Q: The target is the DRBM domain of ribonuclease 3 from Dehalococcoides mccartyi: DYKSRLQELIQAQLQLTPRYRITNFSGPEHNRLFIAEVYAEDRVFAEGSGRSKKEAETNAAKVALQQFEN

The starting nanobody, numbered sequentially like the target, is: QVQLVESGGGLVQAEGSLRLSCLVSGDIFNKTTWGWYRQAPGKQREFVARIFLDGVIEYADSVRGRFTISKDNSKKTLYLQMGSLQPEDTAVYYCRLVRLGIYWGQGTQVTVSS

The predicted pose of the binder on its target:
């Protein structure tokens, strides 16, 4: 679970708790694209997109994890 | 150290075209979401286009069909091909990326005359 893995990593390394928000959505009702950010305090770690809010958030978490794995 | 170097702006007549480039330094080209924003005089900076890590592309409604965002992995360069330019597209265009924080380029001026 990318969200759970990211939370453990960010809490361990930065002593912060990541949060998620949907910043935009577009497209017709049956083919909507959602955009999510994962952040803590005022710092945005990554963005992701998906066909649902949950997918967009999960993809944002996946991107953030890849940046820490470097 | 992440550096964003923008180029390709200039003066162009209405209905003309321009291609903006953003070269990213460092070893992060294929590990982030990045795109273009713009700021016209007296207005807030607004979203233009972006490419997500998985290749999904999003455009602002005002530029859909006229602008094309793309990237060239071999040159580590993000592009914005702008067609059918109108005076309302006049702005400073900024390259933006998100990698454990938000990074902006210095901007390149695009001026569209009637």
């Amino acid at each position: 679970d990318y969200k759970s893995r990211l939370q453990e990593l960010i809490q361990a390394q930065l002593q912060l708790t990541p949060r998620y928000r949907i910043t935009n959505f577009s497209g017709p009702e049956h083919n909507r694209l959602f955009i999510a950010e994962v952040y803590a305090e005022d710092r945005v770690f990554a963005e992701g997109s998906g066909r649902s809010k949950k997918e967009a958030e999960t993809n944002a978490a996946k991107v953030a994890l890849q940046q820490f794995e470097n | 150290q992440v550096q964003l170097v923008e180029s390709g702006g200039g003066l162009v007549q209405a209905e003309g075209s321009l291609r903006l480039s953003c070269l990213v330094s460092g070893d992060i080209f294929n590990k982030t979401t990045w795109g273009w924003y713009r700021q016209a005089p007296g207005k807030q900076r607004e979203f233009v286009a972006r490419i997500f890590l998985d290749g999904v592309i999003e455009y602002a409604d005002s530029v859909r069909g006229r602008f094309t965002i793309s990237k060239d992995n071999s040159k580590k360069t993000l592009y914005l091909q702008m067609g059918s330019l109108q005076p309302e597209d006049t702005a400073v265009y900024y390259c933006r990326l998100v990698r454990l924080g938000i990074y902006w380029g210095q901007g390149t001026q695009v001026t569209v005359s009637s």

A: Every structure and binding effect here is computed, not measured.

Q: The binder's Leu100, in CDR3, rests against the target's Phe45, Gln67 and Phe68, while its backbone hydrogen-bonds to Arg43, Phe45 and Gln67. How does the L100V mutant bind compared with the start?

A: Far more weakly, by prediction, with no reliable placement on the target. Valine is shorter and branches next to the backbone, so it probably fits this site between strand and helix poorly.

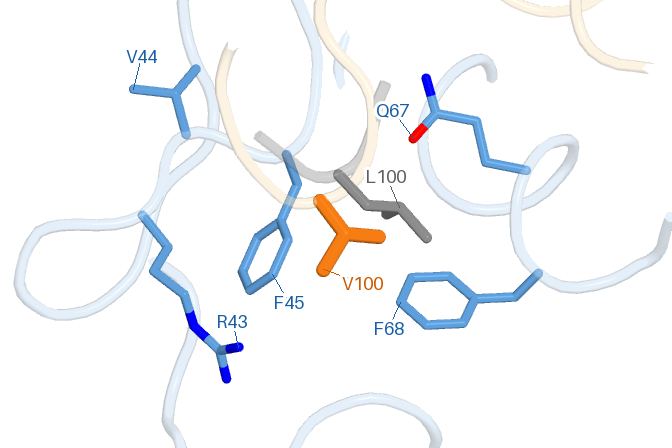
L100V near the target's Phe45, Gln67 and Phe68, with the old side chain gray, the new one orange and target residues blue. Throughout, dashed lines are the polar contacts of just the one model drawn; some don't hold up in repeat predictions, and the text doesn't count them.

Q: The binder's Leu53, in CDR2, touches Val63 on the target's helix. What would you expect L53V to do to binding?

A: Strengthen it greatly, the predictions say. Valine keeps the Val63 contact, so the contacts alone don't explain the gain; perhaps a compact side chain fits with less strain. This mutant becomes the current lead.

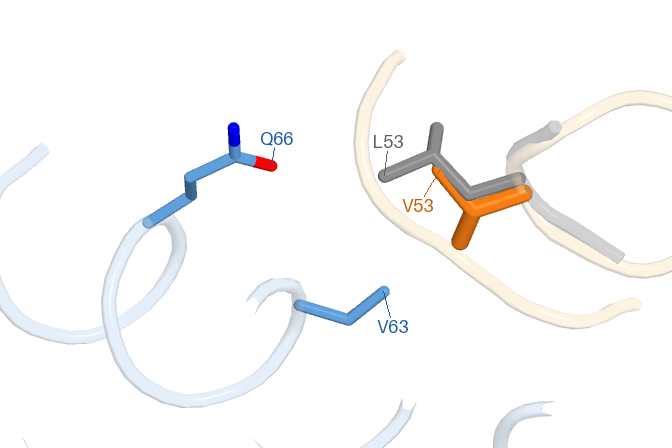
L53V near the target's Val63 and Gln66.

Q: The binder's Val98, in CDR3, lies against the target's Ala46 and Glu47. Does V98T make a weaker binder than the current lead?

A: Yes, a weaker one in the model. Threonine keeps both contacts and adds a hydrogen bond to Glu47, which may not repay the cost of stripping water from its hydroxyl.

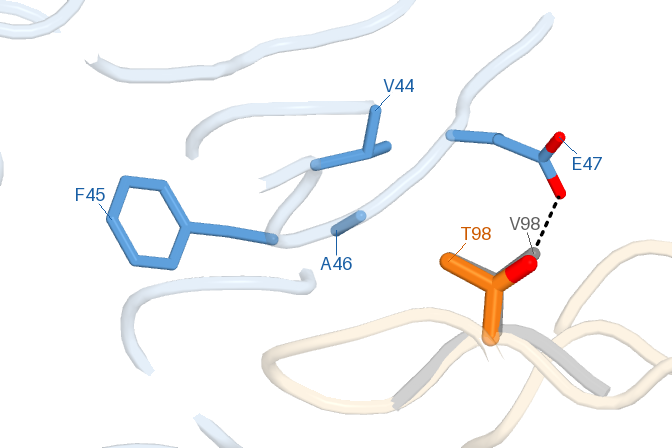
V98T beside the target's Ala46 and Glu47.

Q: The binder's Arg99 leans on the target's Gln67. True or false: R99T costs binding.

A: True, and the predicted loss is large. Threonine hydrogen-bonds to Gln67 but no longer lies against it, suggesting that a longer side chain's coverage matters.

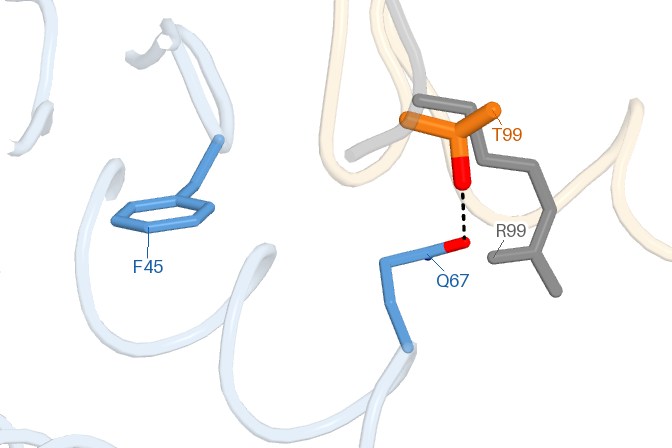
R99T near the target's Phe45 and Gln67.

Q: The binder's Asp54 grazes the target's Ser49, and Leu100 sits against Phe45, Gln67 and Phe68. How does D54N with L100Y compare with the current lead?

A: It is predicted to bind much more weakly, and its position is uncertain. Tyrosine may be too bulky, but the lost charge at 54 could also contribute.

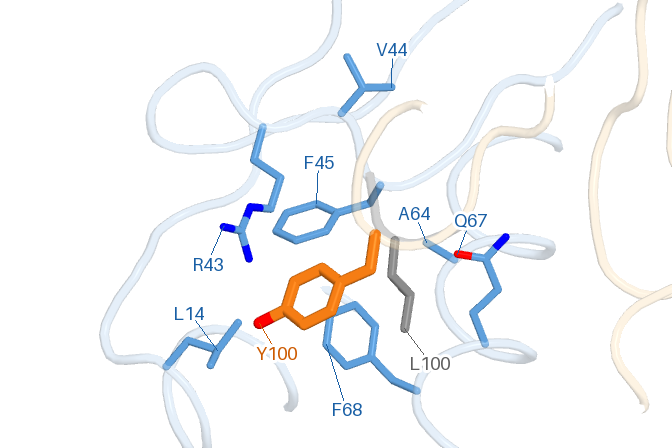
L100Y among the target's Leu14, Phe45, Gln67 and Phe68.

Q: The binder's Trp34, in CDR1, makes no lasting target contact, while Arg99 touches the target's Gln67. What should W34L with R99Y do?

A: Strengthen binding, according to the model. Tyr99 lies against Gln67 and hydrogen-bonds to its backbone, while Leu34 stays off the target. The ring may cover Gln67 well, or Leu34 may reshape the loop; neither swap is isolated. Both enter the current lead.

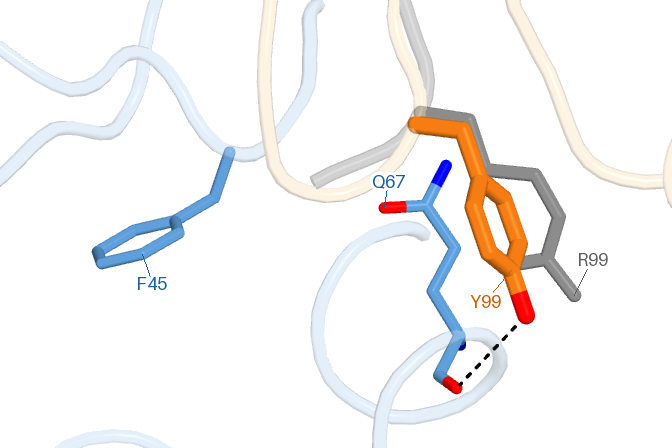
R99Y near the target's Phe45 and Gln67.

Q: In CDR2, Arg50 forms a salt bridge with the target's Glu47, and Phe52 covers its Ile35, Glu47, Gly48 and Ser49. Does R50F with F52R weaken binding?

A: Yes, severely, by prediction. Phe50 meets the target's Leu33, Ile35 and Ser49, and Arg52 hydrogen-bonds to Ser49. The binder shifts, gaining salt bridges to Glu37 and Arg51 but losing contacts from its own Lys31, Thr33 and Val53. Charge and ring apparently cannot trade places.

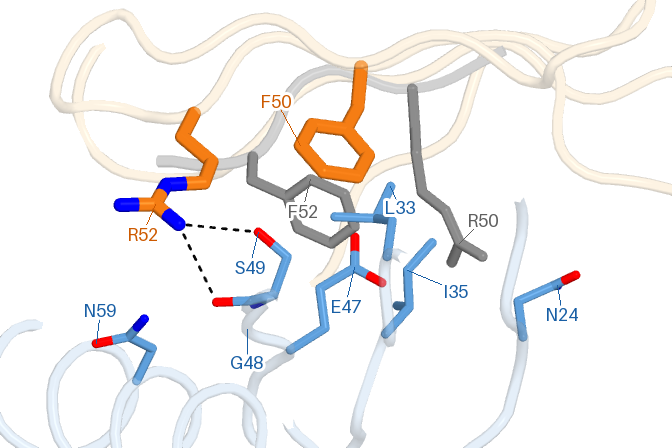
R50F and F52R near the target's Leu33, Ile35, Glu47 and Ser49.

Q: True or false: R50T with L100M, replacing that bridge to the target's Glu47 and the leucine against its Phe45 and Phe68, costs binding.

A: True; computed binding falls sharply. Met100 keeps leucine's contacts, whereas Thr50 has no steady partner. The missing bridge is the likelier cause, though methionine may contribute and other contacts rearrange too.

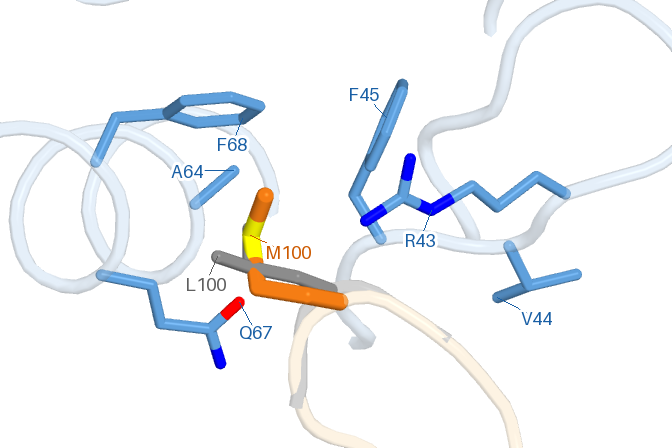
L100M beside the target's Phe45, Gln67 and Phe68.

Q: The binder's Phe52 covers the target's sheet around Gly48, and Leu100 meets its Phe45 and Phe68. How does F52S with L100I compare with the current lead?

A: Predicted binding is far weaker, with no dependable pose. Serine gives up a broad nonpolar surface, and isoleucine branches near the backbone as valine does; either could be responsible.

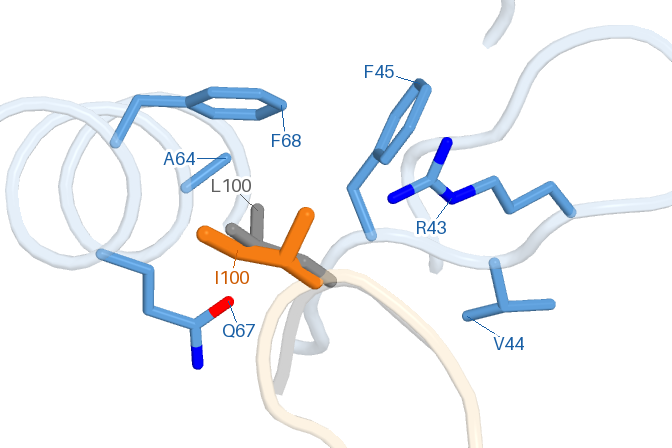
L100I beside the target's Phe45, Gln67 and Phe68.

Q: The binder's Asp54 just brushes the target's Ser49 and Asn59. What do you expect from D54L?

A: A large drop in modelled binding. Leucine brushes only Asn59, a change too small to explain it. Aspartate may support the CDR2 turn or suit these polar surroundings better.

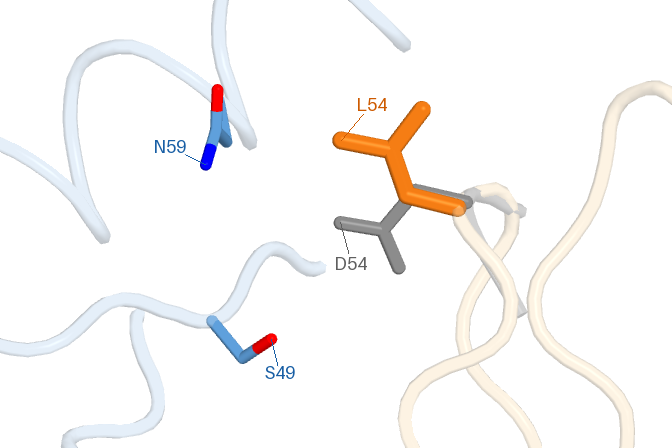
D54L near the target's Ser49 and Asn59.

Q: The binder's Lys31 touches the target's Asn70 and bonds through its backbone to Gln67; Leu100 sits by Phe45, Gln67 and Phe68. Is K31R with L100Y a weaker binder?

A: Yes, much weaker in the prediction. Arg31 keeps the Gln67 bond but loses Asn70. Tyr100 reaches the target's Leu14 and retains backbone pairing with Phe45, but loses its bonds to Arg43 and Gln67. The ring may displace the loop, though the swaps share the result.

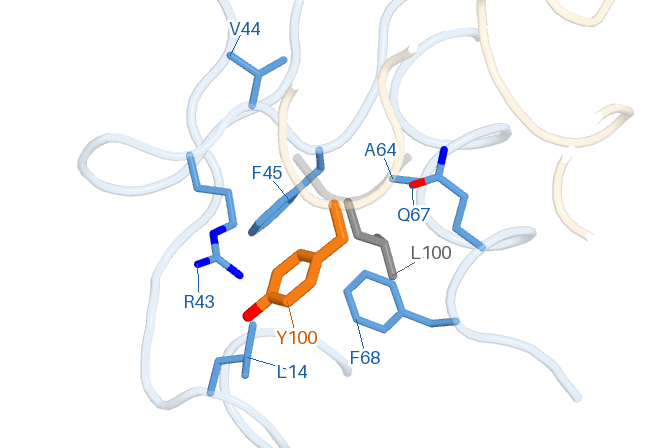
L100Y near the target's Leu14, Arg43, Phe45 and Phe68.

Q: The binder's Tyr99 contacts the target's Gln67, and Gly101 pairs backbones with its Val44. True or false: Y99R with G101Q costs binding.

A: True, with a heavy predicted loss. Arg99 hydrogen-bonds to Gln67 and Gln101 keeps the pairing, but the binder's Val98 and Leu100 lose backbone bonds to Gln67. A side chain at 101 may distort the loop, and losing tyrosine may also matter.

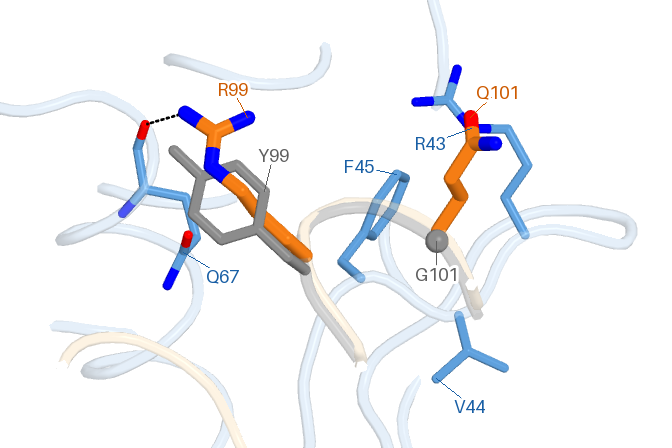
Y99R and G101Q near the target's Val44 and Gln67.

Q: In CDR3, Arg96 forms a salt bridge with the target's Glu47, and Ile102 touches its Val44. How does R96M with I102F compare with the current lead?

A: It is expected to bind far more weakly, and no clear pose emerges. Methionine cannot balance glutamate's charge, and phenylalanine may crowd Val44.

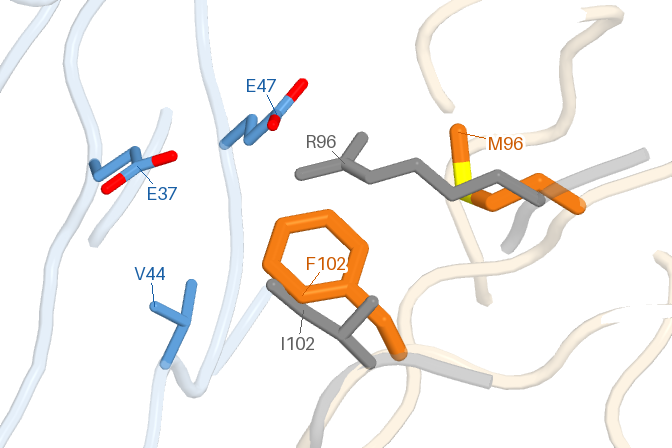
R96M and I102F near the target's Glu37, Val44 and Glu47.

Q: What should Y99P with G101D do, replacing the tyrosine against the target's Gln67 and the glycine paired with its Val44?

A: Weaken binding greatly, the model suggests, leaving the placement unresolved. Proline restricts the backbone and aspartate removes glycine's freedom, so CDR3 may no longer align with the target's strand.

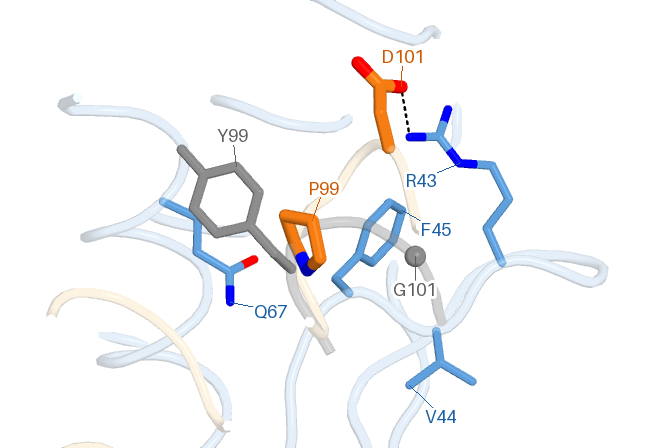
Y99P and G101D near the target's Val44, Phe45 and Gln67.

Q: The binder's Phe52 spans the target's Ile35, Glu47, Gly48 and Ser49. Does F52L alone weaken binding?

A: Yes, predicted binding drops steeply. Leucine keeps the other contacts but misses Glu47, as the binder's Val98 now does, and a new bond from its Asp54 to Ser49 doesn't compensate. A flat ring probably suits the surface over Gly48, which has no side chain.

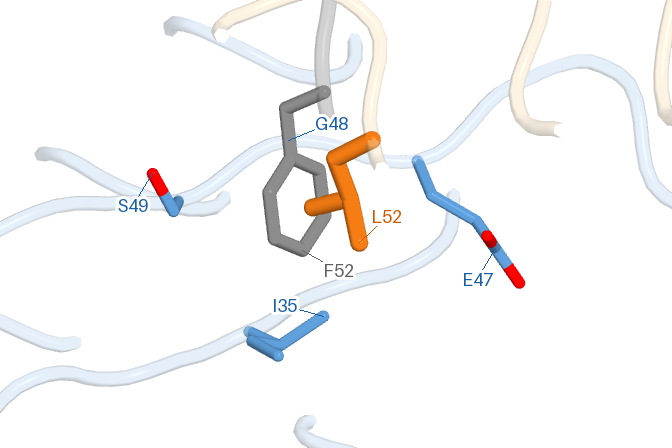
F52L over the target's Ile35, Glu47, Gly48 and Ser49.

Q: True or false: F52K with V53P, replacing that ring and the valine touching the target's Val63, costs binding.

A: True; the computed loss is large and the pose uncertain. Lysine puts a charge where the ring lay, and proline may bend CDR2 unfavorably.

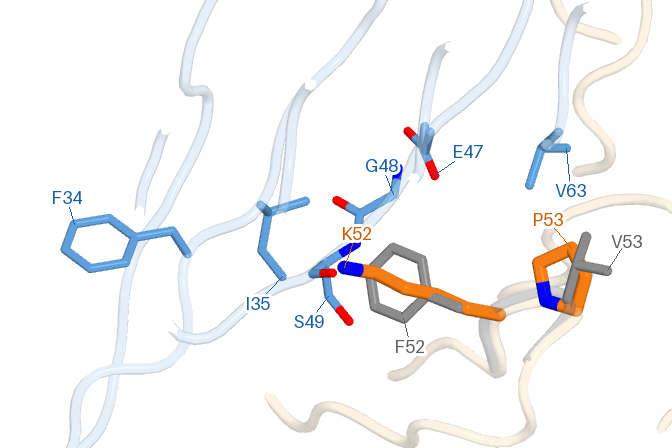
F52K and V53P, laid onto the earlier design's pose, near the target's Ile35, Gly48 and Val63.

Q: The binder's Thr32 skims the target's Gln67, while Glu58 hydrogen-bonds to Asn24 and touches Ile35. How does T32A with E58D compare with the current lead?

A: It is predicted to bind more tightly. Ala32 still skims Gln67. Asp58 instead bonds to the target's Ser26 and touches Leu33, and the binder's Arg50 now meets Ile35. The shorter acid may make room for that arginine, though alanine could contribute. Both swaps join the current lead.

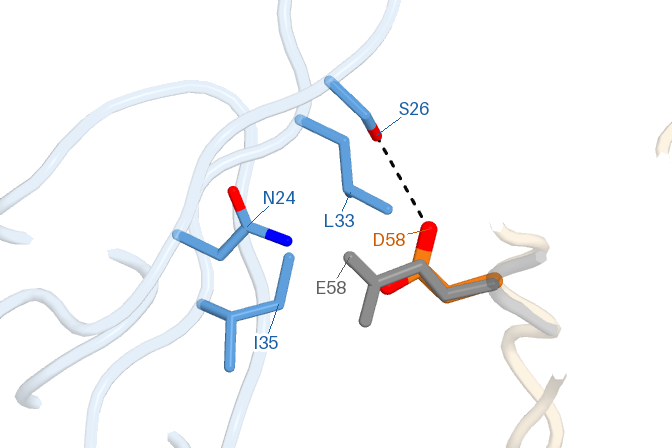
E58D near the target's Asn24, Ser26, Leu33 and Ile35.

Q: The binder's Thr33 touches the target's Glu47, and Val56 touches its Leu33. What would T33Y with V56F do?

A: Greatly weaken predicted binding, with no trustworthy pose. Either ring may be too large for the space it inherits.

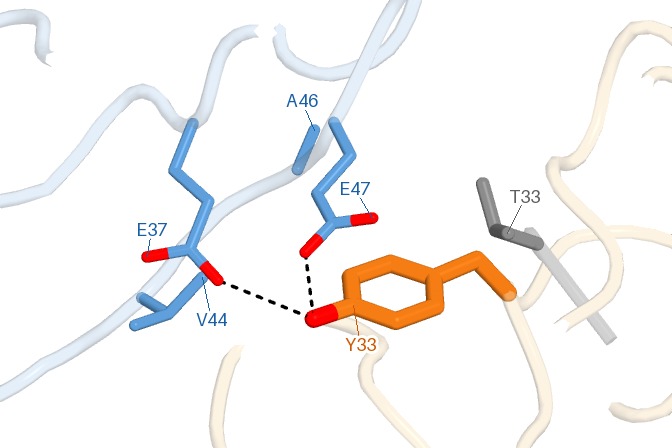
T33Y near the target's Glu37, Val44 and Glu47.

Q: Which design comes out best?

A: The one carrying T32A, W34L, L53V, E58D and R99Y. It is predicted to bind far better than the start, with a confidently modelled interface.

Its sequence is: QVQLVESGGGLVQAEGSLRLSCLVSGDIFNKATLGWYRQAPGKQREFVARIFVDGVIDYADSVRGRFTISKDNSKKTLYLQMGSLQPEDTAVYYCRLVYLGIYWGQGTQVTVSS

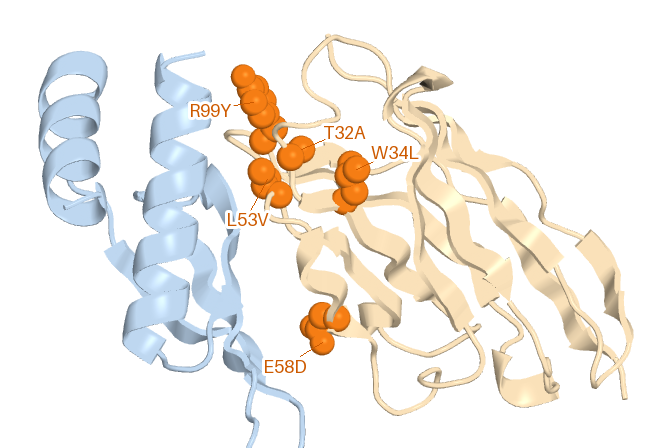
The final complex, with the target pale blue, the binder pale orange and side chains that differ from the start as orange spheres.

Q: What does this target want from a binder?

A: The predictions favor a CDR3 whose backbone pairs with the target's Val44 and Phe45. On the binder, that goes with leucine at 100 against the target's two phenylalanines, glycine at 101, nonpolar valine at 98, and a long side chain such as tyrosine at 99 covering the target's Gln67.

Across the sheet, they favor the binder's Phe52 over the target's Gly48, and arginines at 50 and 96 bridging to its Glu47. At the edges, they favor compact valine at 53 and aspartate at 54 and 58. Only 52, 53, 54, 98, 99 and 100 have single-swap evidence, so the other preferences are less certain.

The predictions discourage shortening or enlarging Leu100, removing the Phe52 ring or the arginines' charges, adding proline to these loops, and putting rings at 33 and 56 together. An extra hydrogen bond is no guarantee of better predicted binding when it costs nonpolar contact.